The binder covers a patch of an NlpC/P60 domain-containing protein from Mycobacterium, where loops bearing tryptophan, tyrosine and histidine lie beside helices that offer hydroxyl groups and other polar partners.

Target sequence: MTGSIVEQARADAAVTPATPMAQREAIRRRVARLRAQQAHVLSARLRARRHRAALRALWYRMSRYGNRATGARAGIAVRAALSRLGCPYVWGATGPGQFDCSGLVQWAYAQAGIQLERTTYQQIRDGIAVPRSQVRPGDLVFPHPGHVQLAIGNNLVVEAPYSGASVRVSRLGSDVQIRRPL

Starting minibinder sequence: MKILTFEEMFKALREYAKEQGKMTDEIKEAFAKLAYNRKHAGDNPEAIKKVSKNFKNVMKKLKQ

Co-folded model of the target and the binder:
């Protein structure tokens, strides 16, 4: 099979510029590749921002319909948490641009004038226990020890989940404890 | 010299905290967060570094 020898010769020719004009062309190609890469990164960041904005707008409209049953303060907390979509998870952080799980819900309710405790172990003991079938936007959801999420309706939650992730929307789990802080 | 796994070190530190009567809400949350973050770190070296840093911080708090 002669393909391997031909492939090697083509690769060698592409890597070794022979003249000053060939060097200038190689530099121009490298610059073009770098500019294309920069444009790709910027485009991806803009798409991510538009996606977050669309989700916030959607949840704002849905929250207005659903918030008549949940009260005004719970609605403020839900909207506040949704405004932080994409913010990084940082252990120990309490906002406004970085959060851990209990820090996100604490910060969100602070925007509504409600002070929550700092840790999930404290938060799970406050408020009223609610069966999963009666969950409302604004309820605190505890899917396992040491983790808390904020219910946003339609079997969805917003959370700061773990290191390496960002504030995101996730499905409401089936085996959870729920607390209504009001 | 024996090199311990994360799980072996985690269990040992948690038992130490229990023996010292130091399982406050803050320490309980710290252990739960260590376990959850380690699970989700998988093989990601940057995430593992963060877990290791936080493990050392918890260990320092318990030895005060």
């Amino acid at each position: 099979m002669t393909g391997s020898i031909v492939e090697q010769a083509r690769a060698d020719a592409a890597v070794t510029p022979a003249t000053p004009m060939a060097q200038r062309e190689a530099i121009r190609r490298r610059v073009a590749r770098l500019r294309a890469q920069q444009a790709h990164v910027l485009s991806a960041r803009l798409r991510a921002r538009r996606h977050r904005a669309a989700l916030r707008a959607l949840w704002y409209r849905m929250s207005r319909y659903g918030n008549r049953a949940t009260g005004a303060r719970a609605g403020i907390a839900v909207r506040a948490a949704l405004s932080r979509l994409g913010c990084p998870y940082v252990w120990g952080a309490t906002g406004p641009g970085q959060f851990d799980c209990s820090g996100l819900v604490q910060w969100a309710y602070a925007q509504a004038g409600i002070q929550l405790e700092r840790t999930t172990y404290q938060q799970i003991r406050d408020g009223i226990a609610v069966p999963r079938s009666q969950v409302r936007p604004g309820d605190l959801v505890f899917p396992h020890p040491g983790h808390v999420q904020l219910a946003i309706g339609n079997n969805l939650v917003v959370e700061a989940p773990y290191s390496g992730a960002s504030v995101r929307v996730s499905r409401l789990g089936s085996d959870v404890q729920i607390r209504r802080p009001l | 010299m024996k090199i311990l796994t994360f799980e072996e070190m985690f269990k040992a530190l948690r038992e130490y905290a229990k023996e010292q009567g130091k399982m406050t809400d803050e320490i309980k949350e710290a252990f739960a967060k260590l376990a959850y973050n380690r699970k989700h770190a998988g093989d990601n070296p940057e995430a593992i570094k963060k877990v290791s840093k936080n493990f050392k911080n918890v260990m320092k708090k318990l030895k005060q």

All structures here are predicted, and every change in binding is a computational model's judgment of them, not a measurement.

The 64-residue binder initially meets the target mainly through helix 2, which runs from target Y121 and R125, past T120 and W91, to Y162 and S163. Binder helix 3 also touches target W91. Each mutant is made from the best design so far, called the incumbent.

E29L replaces a binder glutamate in helix 2 that hydrogen-bonds to target S102 and to the side chain and backbone of T120, while resting against T119. The mutant's predicted binding is far weaker than the incumbent's. No reliable pose emerges, plausibly because leucine brings only hydrocarbon to a site that offers hydrogen bonds. The starting design stays.

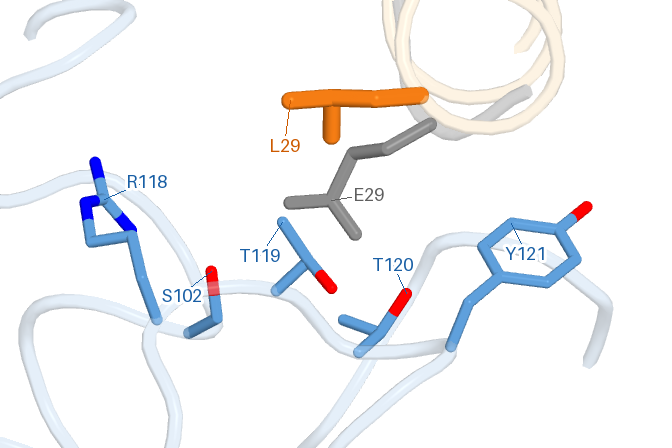
E29L is laid onto the earlier pose, with the old side chain gray, the new one orange, and target S102, R118, T119, T120 and Y121 blue. Only one of the repeated predictions is pictured each time, with dashes for its possible hydrogen bonds; a bond that most other predictions lack is treated as absent in the text.

A30L and N37Q change two helix 2 residues: A30 grazes target W91, while N37 lies against target Y162 and hydrogen-bonds to the side chain and backbone of S163. Binding-wise, the mutant is predicted to be impaired, and it is dropped. The binder sits differently, and neither new residue holds a steady contact. Glutamine may be too long for the S163 geometry, though the bulkier leucine could equally be responsible.

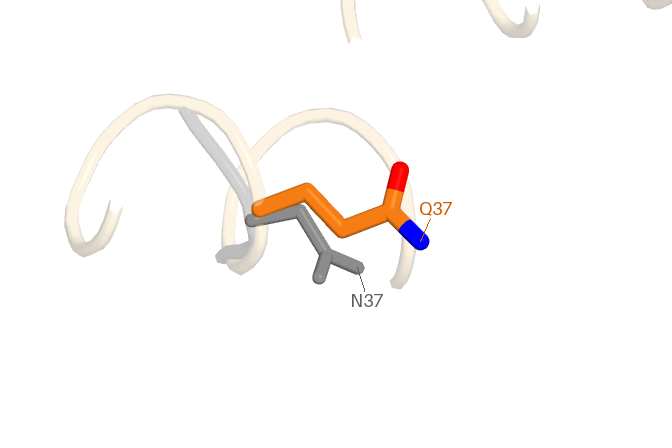
N37Q is shown with the old binder laid onto the new pose, and no target residue is near enough to draw.

E26R reverses a binder charge at the fringe of target T119 and Q122, and N54I replaces the helix 3 asparagine that leans on target W91. In the model, this binder underperforms the incumbent and is set aside. Its placement is uncertain, so no contacts can separate the effect of the charge reversal from that of the lost amide.

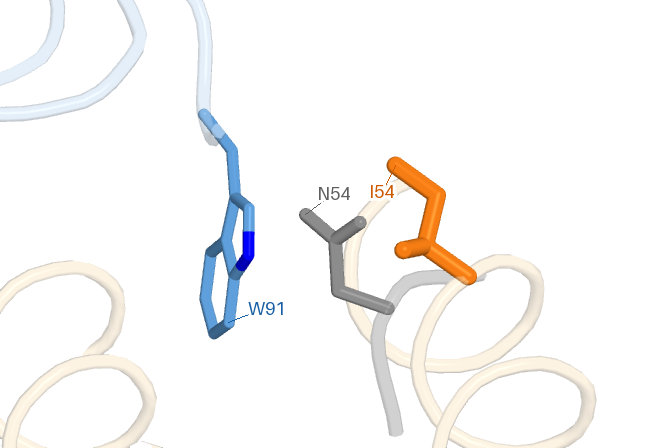
N54I is laid onto the earlier pose beside target W91.

H40Q alters a helix 2 histidine that rests against target Y162. Computed binding is stronger than the incumbent's, and H40Q is carried forward. Glutamine keeps the Y162 contact, while binder Y36 loses its contact with target H147. These changes do not readily explain the gain, but position 40 evidently needs no ring.

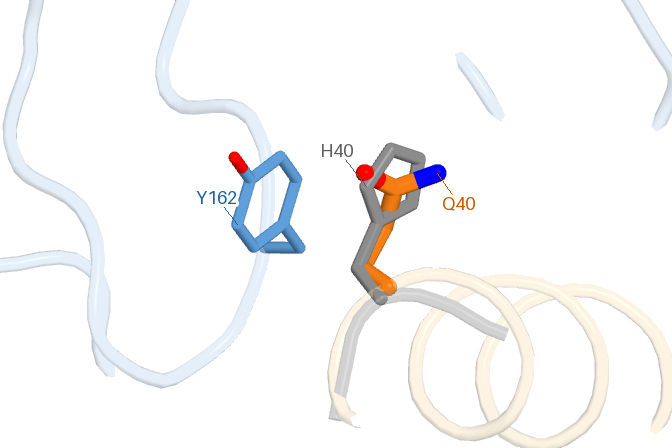
H40Q is shown beside target Y162.

R38K, N54Q and N57K come together. Binder R38 and N57 have no steady partner on the target, whereas N54 in this incumbent touches target W91 and hydrogen-bonds to S163. Modelled binding is severely impaired, and the incumbent stays. In an altered pose, K38 meets target Y65, and Q54 and K57 hold no lasting contact. Lengthening residue 54 may spoil its fit between W91 and S163, but that substitution is not isolated.

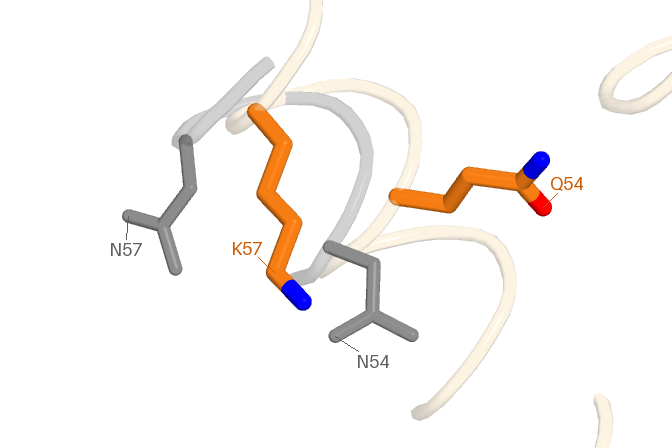
N54Q and N57K are shown with the old binder laid onto the new pose, with no target residue in drawing range.

A32L enlarges a binder alanine that skims target Y121, P145 and G146, and Y36Q removes a ring lying against target H144 and Y162. The binder is predicted to underperform the incumbent by a wide margin, so neither is kept. The model cannot settle on a pose. Crowding at position 32 and lost aromatic packing at 36 are both reasonable suspects.

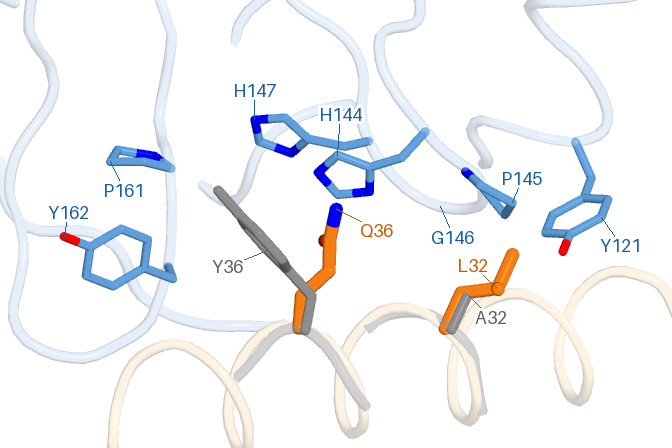
Y36Q and A32L are laid onto the earlier pose near target Y121, H144, P145, G146 and Y162.

K33G, N37Q and F55I span both contacting helices. Binder K33 lies on target W91 and forms a salt bridge with D100, binder N37 hydrogen-bonds to target S163, and binder F55 touches W91. Expected binding is much weaker than that of the incumbent, which remains. No dependable pose is found. Stripping side-chain surface from around W91 may contribute, as may losing the salt bridge or putting flexible glycine in a helix.

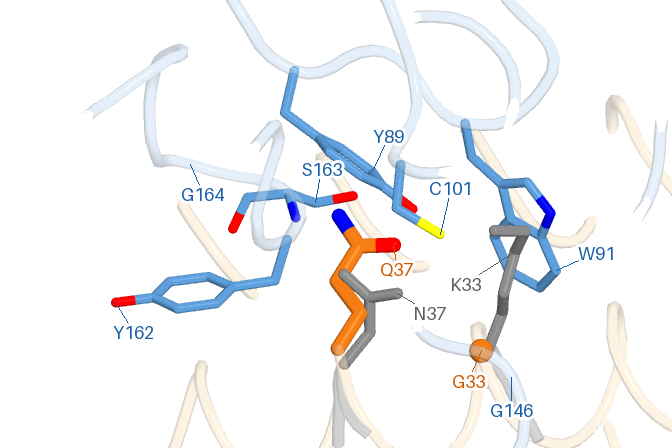
K33G and N37Q are laid onto the earlier pose near target Y89, W91, Y162 and S163.

K33Q and N37F replace the same binder lysine, paired with target D100, and the asparagine bonded to target S163. Predicted binding is impaired, and the pair is discarded. Q33 stays on target W91 and hydrogen-bonds to Y89 and the G146 backbone, while F37 nestles among target Y89, W91, Y162 and S163. The new contacts apparently fail to repay the lost salt bridge and S163 hydrogen bonds.

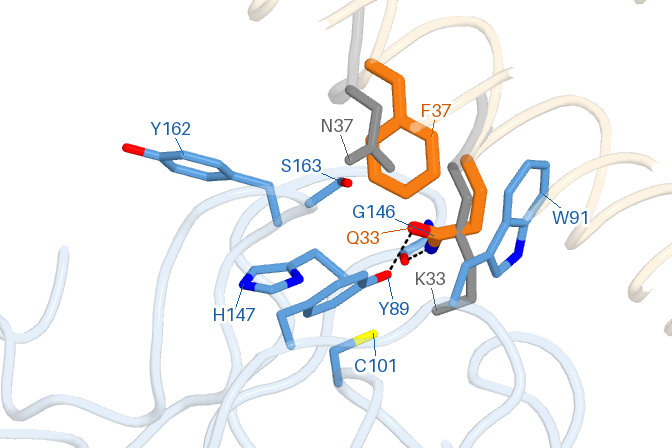
K33Q and N37F are shown among target Y89, W91, G146, Y162 and S163.

A30M extends the binder alanine at the edge of target W91, and Y36F takes the hydroxyl off the tyrosine against target H144 and Y162. As computed, the binder falls far short of the incumbent and is not retained. It adopts another pose, in which neither residue steadily reaches the target. Position 30 may lack room for methionine, or the hydroxyl may matter in a way the contacts do not reveal.

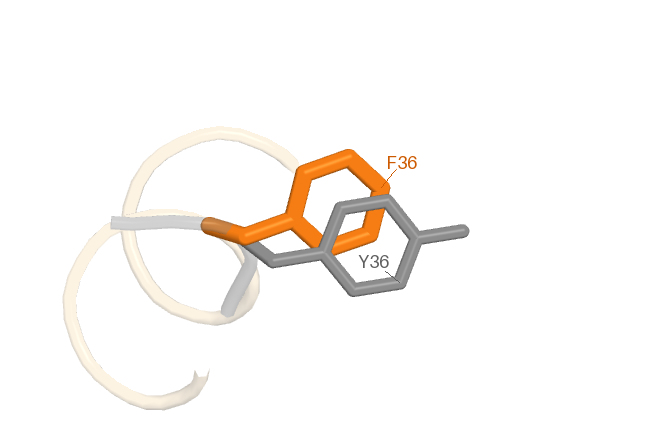
Y36F is shown with the old binder laid onto the new pose, with no target residue close enough to appear.

N54D, alone, puts a charge on the helix 3 residue that touches target W91 and hydrogen-bonds to S163. This mutant's modelled binding is far weaker than the incumbent's, so asparagine stays. The pose shifts, and D54 has no stable target contact. The shape of the side chain hardly changes, which suggests that the charge is poorly accommodated in this particular sequence.

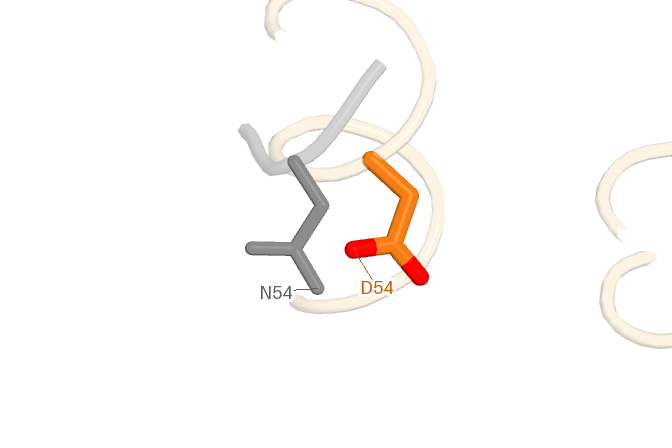
N54D is shown with the old binder laid onto the new pose, and no target residue lies within drawing range.

R38K, Q40K and N54D combine that aspartate with two helix 2 lysines. Binder R38 has no regular target contact, Q40 rests on target Y162, and N54 lies between target W91 and S163. Binding-wise, the prediction is an improvement, and all three substitutions enter the incumbent. K38 stays off the target and K40 keeps Y162. D54 preserves the asparagine's contacts and adds a hydrogen bond to the W91 backbone. Since N54D alone fares badly, its effect depends on its companions. The added positive charge at 40 may offset the new carboxylate, although neither lysine is tested separately.

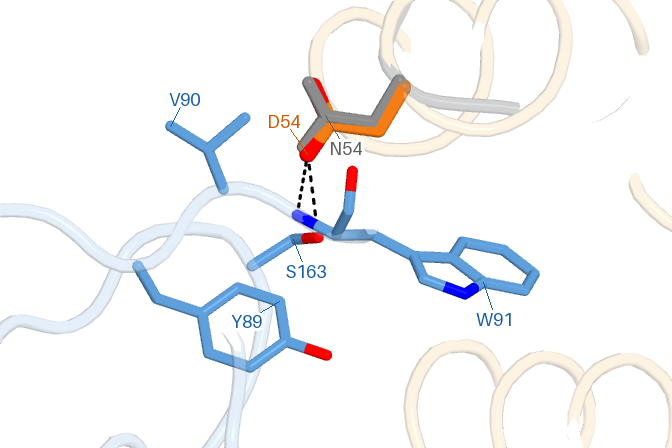
N54D is shown with target Y89, V90, W91 and S163.

K28L, E29A and A30V make a stretch of helix 2 nonpolar. Binder K28 leans on target Y121, E29 bonds to target S102 and T120, and A30 brushes target W91. The binder is expected to underperform the incumbent greatly, and it is dropped. It has no trustworthy pose. The resemblance to E29L points to lost hydrogen bonding at 29, though the neighboring substitutions may add to the damage.

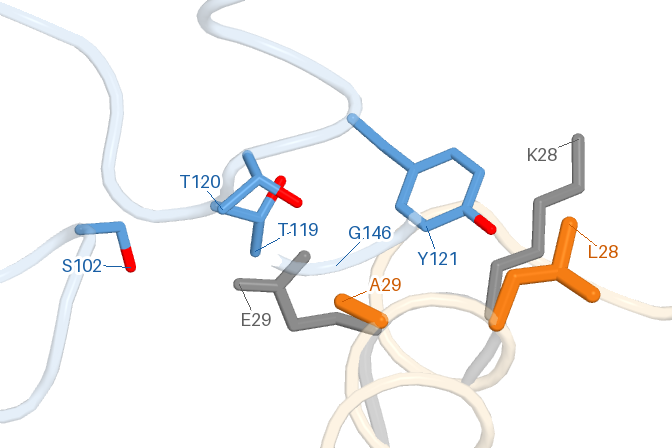
E29A and K28L are laid onto the earlier pose near target S102, T119, T120 and Y121.

E29Q and K33Q neutralize the binder glutamate at target S102 and T120 and the binder lysine at target W91 and D100. Predicted binding is far weaker than the incumbent's, and both charges are retained. Q29 keeps the glutamate's hydrogen bonds and also touches target Y121, while Q33 hydrogen-bonds to target Y89 and W91. The D100 salt bridge disappears, and binder A32 leaves target P145. With hydrogen bonding so well preserved, charge at one or both positions seems to matter in itself.

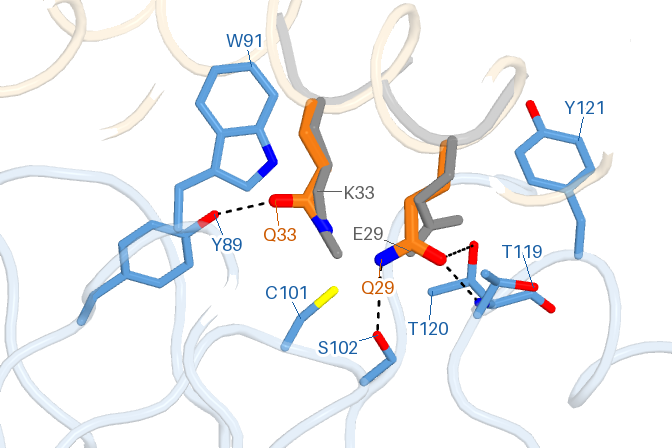
E29Q and K33Q are shown with target Y89, W91, S102, T119, T120 and Y121.

A12E changes a helix 1 alanine with no steady hold on the target, and E29D shortens the binder glutamate bonded to target S102 and T120. Computed binding is improved, and this mutant becomes the incumbent. E12 remains off the interface. D29 gives up S102 but still touches T119 and bonds to the side chain and backbone of T120. A shorter carboxylate may hold T120 with less flexibility to lose, though an indirect contribution from E12 cannot be excluded.

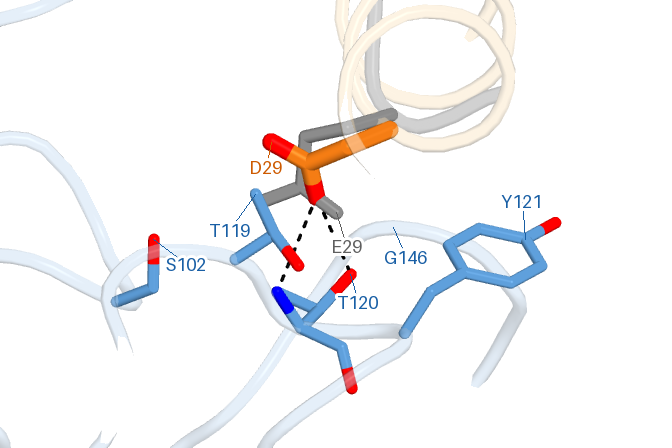
E29D is shown with target S102, T119, T120, Y121 and G146.

D25E, A30G and F55Y are applied together. Binder D25 sits against target Y121 and Q122 and forms a salt bridge with R125, while A30 skims target W91 and F55 presses against it. In the prediction, the binder trails the incumbent badly and is discarded. No clear pose is available to assign blame. A longer acid, a helix-loosening glycine or a hydroxyl near W91 could each disturb the fit.

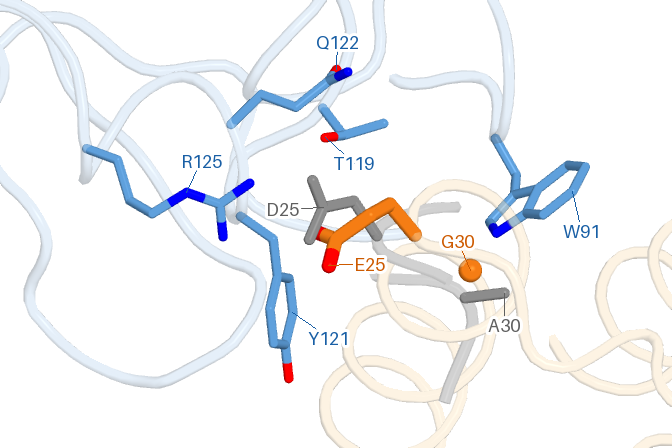
D25E and A30G are shown with target W91, T119, Y121, Q122 and R125.

A32V, alone, enlarges the binder alanine resting on target P145. Its modelled binding is much weaker than the incumbent's, so alanine stays. Valine touches target P145 and G146, binder Y36 gains target H147, and D54 gains a hydrogen bond to target S163, but D25 loses its packing against target Y121. The branched side chain probably nudges helix 2 out of its close seating, a reading consistent with the mutant containing A32L.

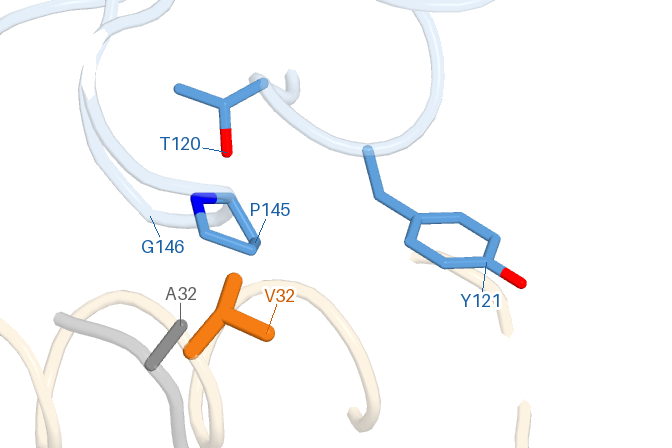
A32V is shown with target T120, Y121, P145 and G146.

D29E, K40H and D54N restore starting residues where binder D29 bonds to target T120, K40 rests on target Y162, and D54 bonds to the target W91 backbone. Predicted binding is heavily impaired, and the incumbent stands. E29 still bonds to T120 and H40 still meets Y162, but N54 touches W91 without the backbone bond. Binder A32 also loses target P145, while Y36 gains target H147. Because E12 and K38 remain, the earlier gains appear to need at least one of D29, K40 and D54.

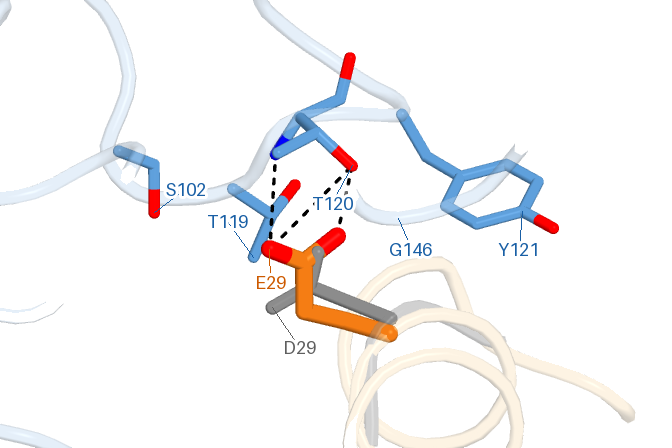
D29E is shown with target S102, T119, T120, Y121 and G146.

D54L replaces the binder aspartate that touches target W91 and hydrogen-bonds to its backbone. The binder is computed to underperform the incumbent, and aspartate is kept. Leucine lies against target V90 and W91, but this nonpolar contact seems to be worth less than the hydrogen bond it displaces.

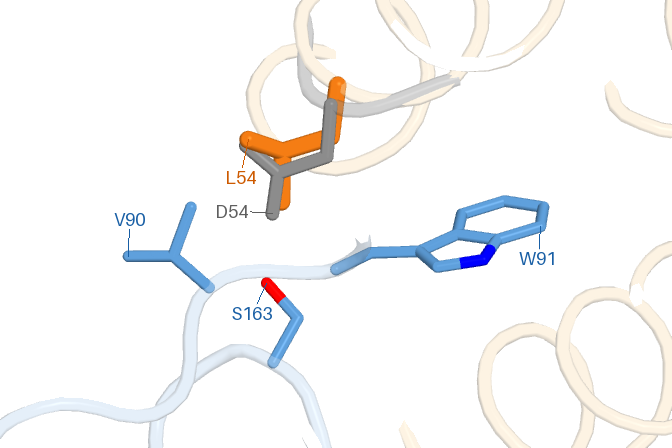
D54L is shown with target V90, W91 and S163.

The best design overall is the incumbent produced by A12E and E29D. It differs from the start by A12E, E29D, R38K, H40K and N54D, its interface is modelled with confidence, and its predicted binding is far stronger than the starting design's.

Final sequence: MKILTFEEMFKELREYAKEQGKMTDEIKDAFAKLAYNKKKAGDNPEAIKKVSKDFKNVMKKLKQ

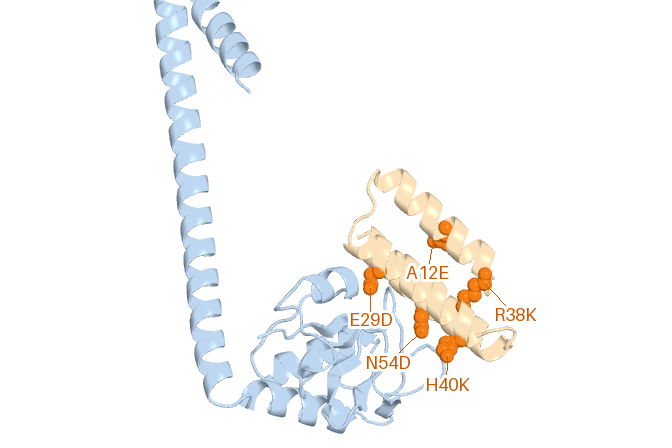
The whole final complex is shown with the target pale blue, the binder pale orange, and the side chains that differ from the start as orange spheres.

Against this target, the predictions favor a closely seated helix with well-placed charges. Binder position 29 prefers a carboxylate bonded to target T120, with aspartate in the best design. Lysine at 33 lies on target W91, pairs with D100 and hydrogen-bonds to S102, despite the like charge of target R118 nearby. At one end, binder D25 and K28 meet target Y121, and D25 pairs with R125. At the other, binder Y36 covers target H144 and Y162, N37 bonds to the target S163 backbone, and a flexible polar residue at 40, lysine or glutamine, rests on Y162. Many of these positions change only in combination, so their individual preferences remain inferences.

The predictions also favor surrounding target W91 with nonpolar side chains, here binder L34, V51, F55 and V58, while binder K61 bonds to the target G92 backbone. Aspartate at 54 adds a bond to the W91 backbone, but is favored only in designs that also carry K38 and K40. The model disfavors anything tested that is bulkier than alanine at 32 and probably at 30, uncharged residues at 29 or 33, larger residues at 37, and hydrophobic ones at 54. Extra contacts do not raise predicted binding here when they cost a salt bridge, a backbone hydrogen bond or the close fit of helix 2.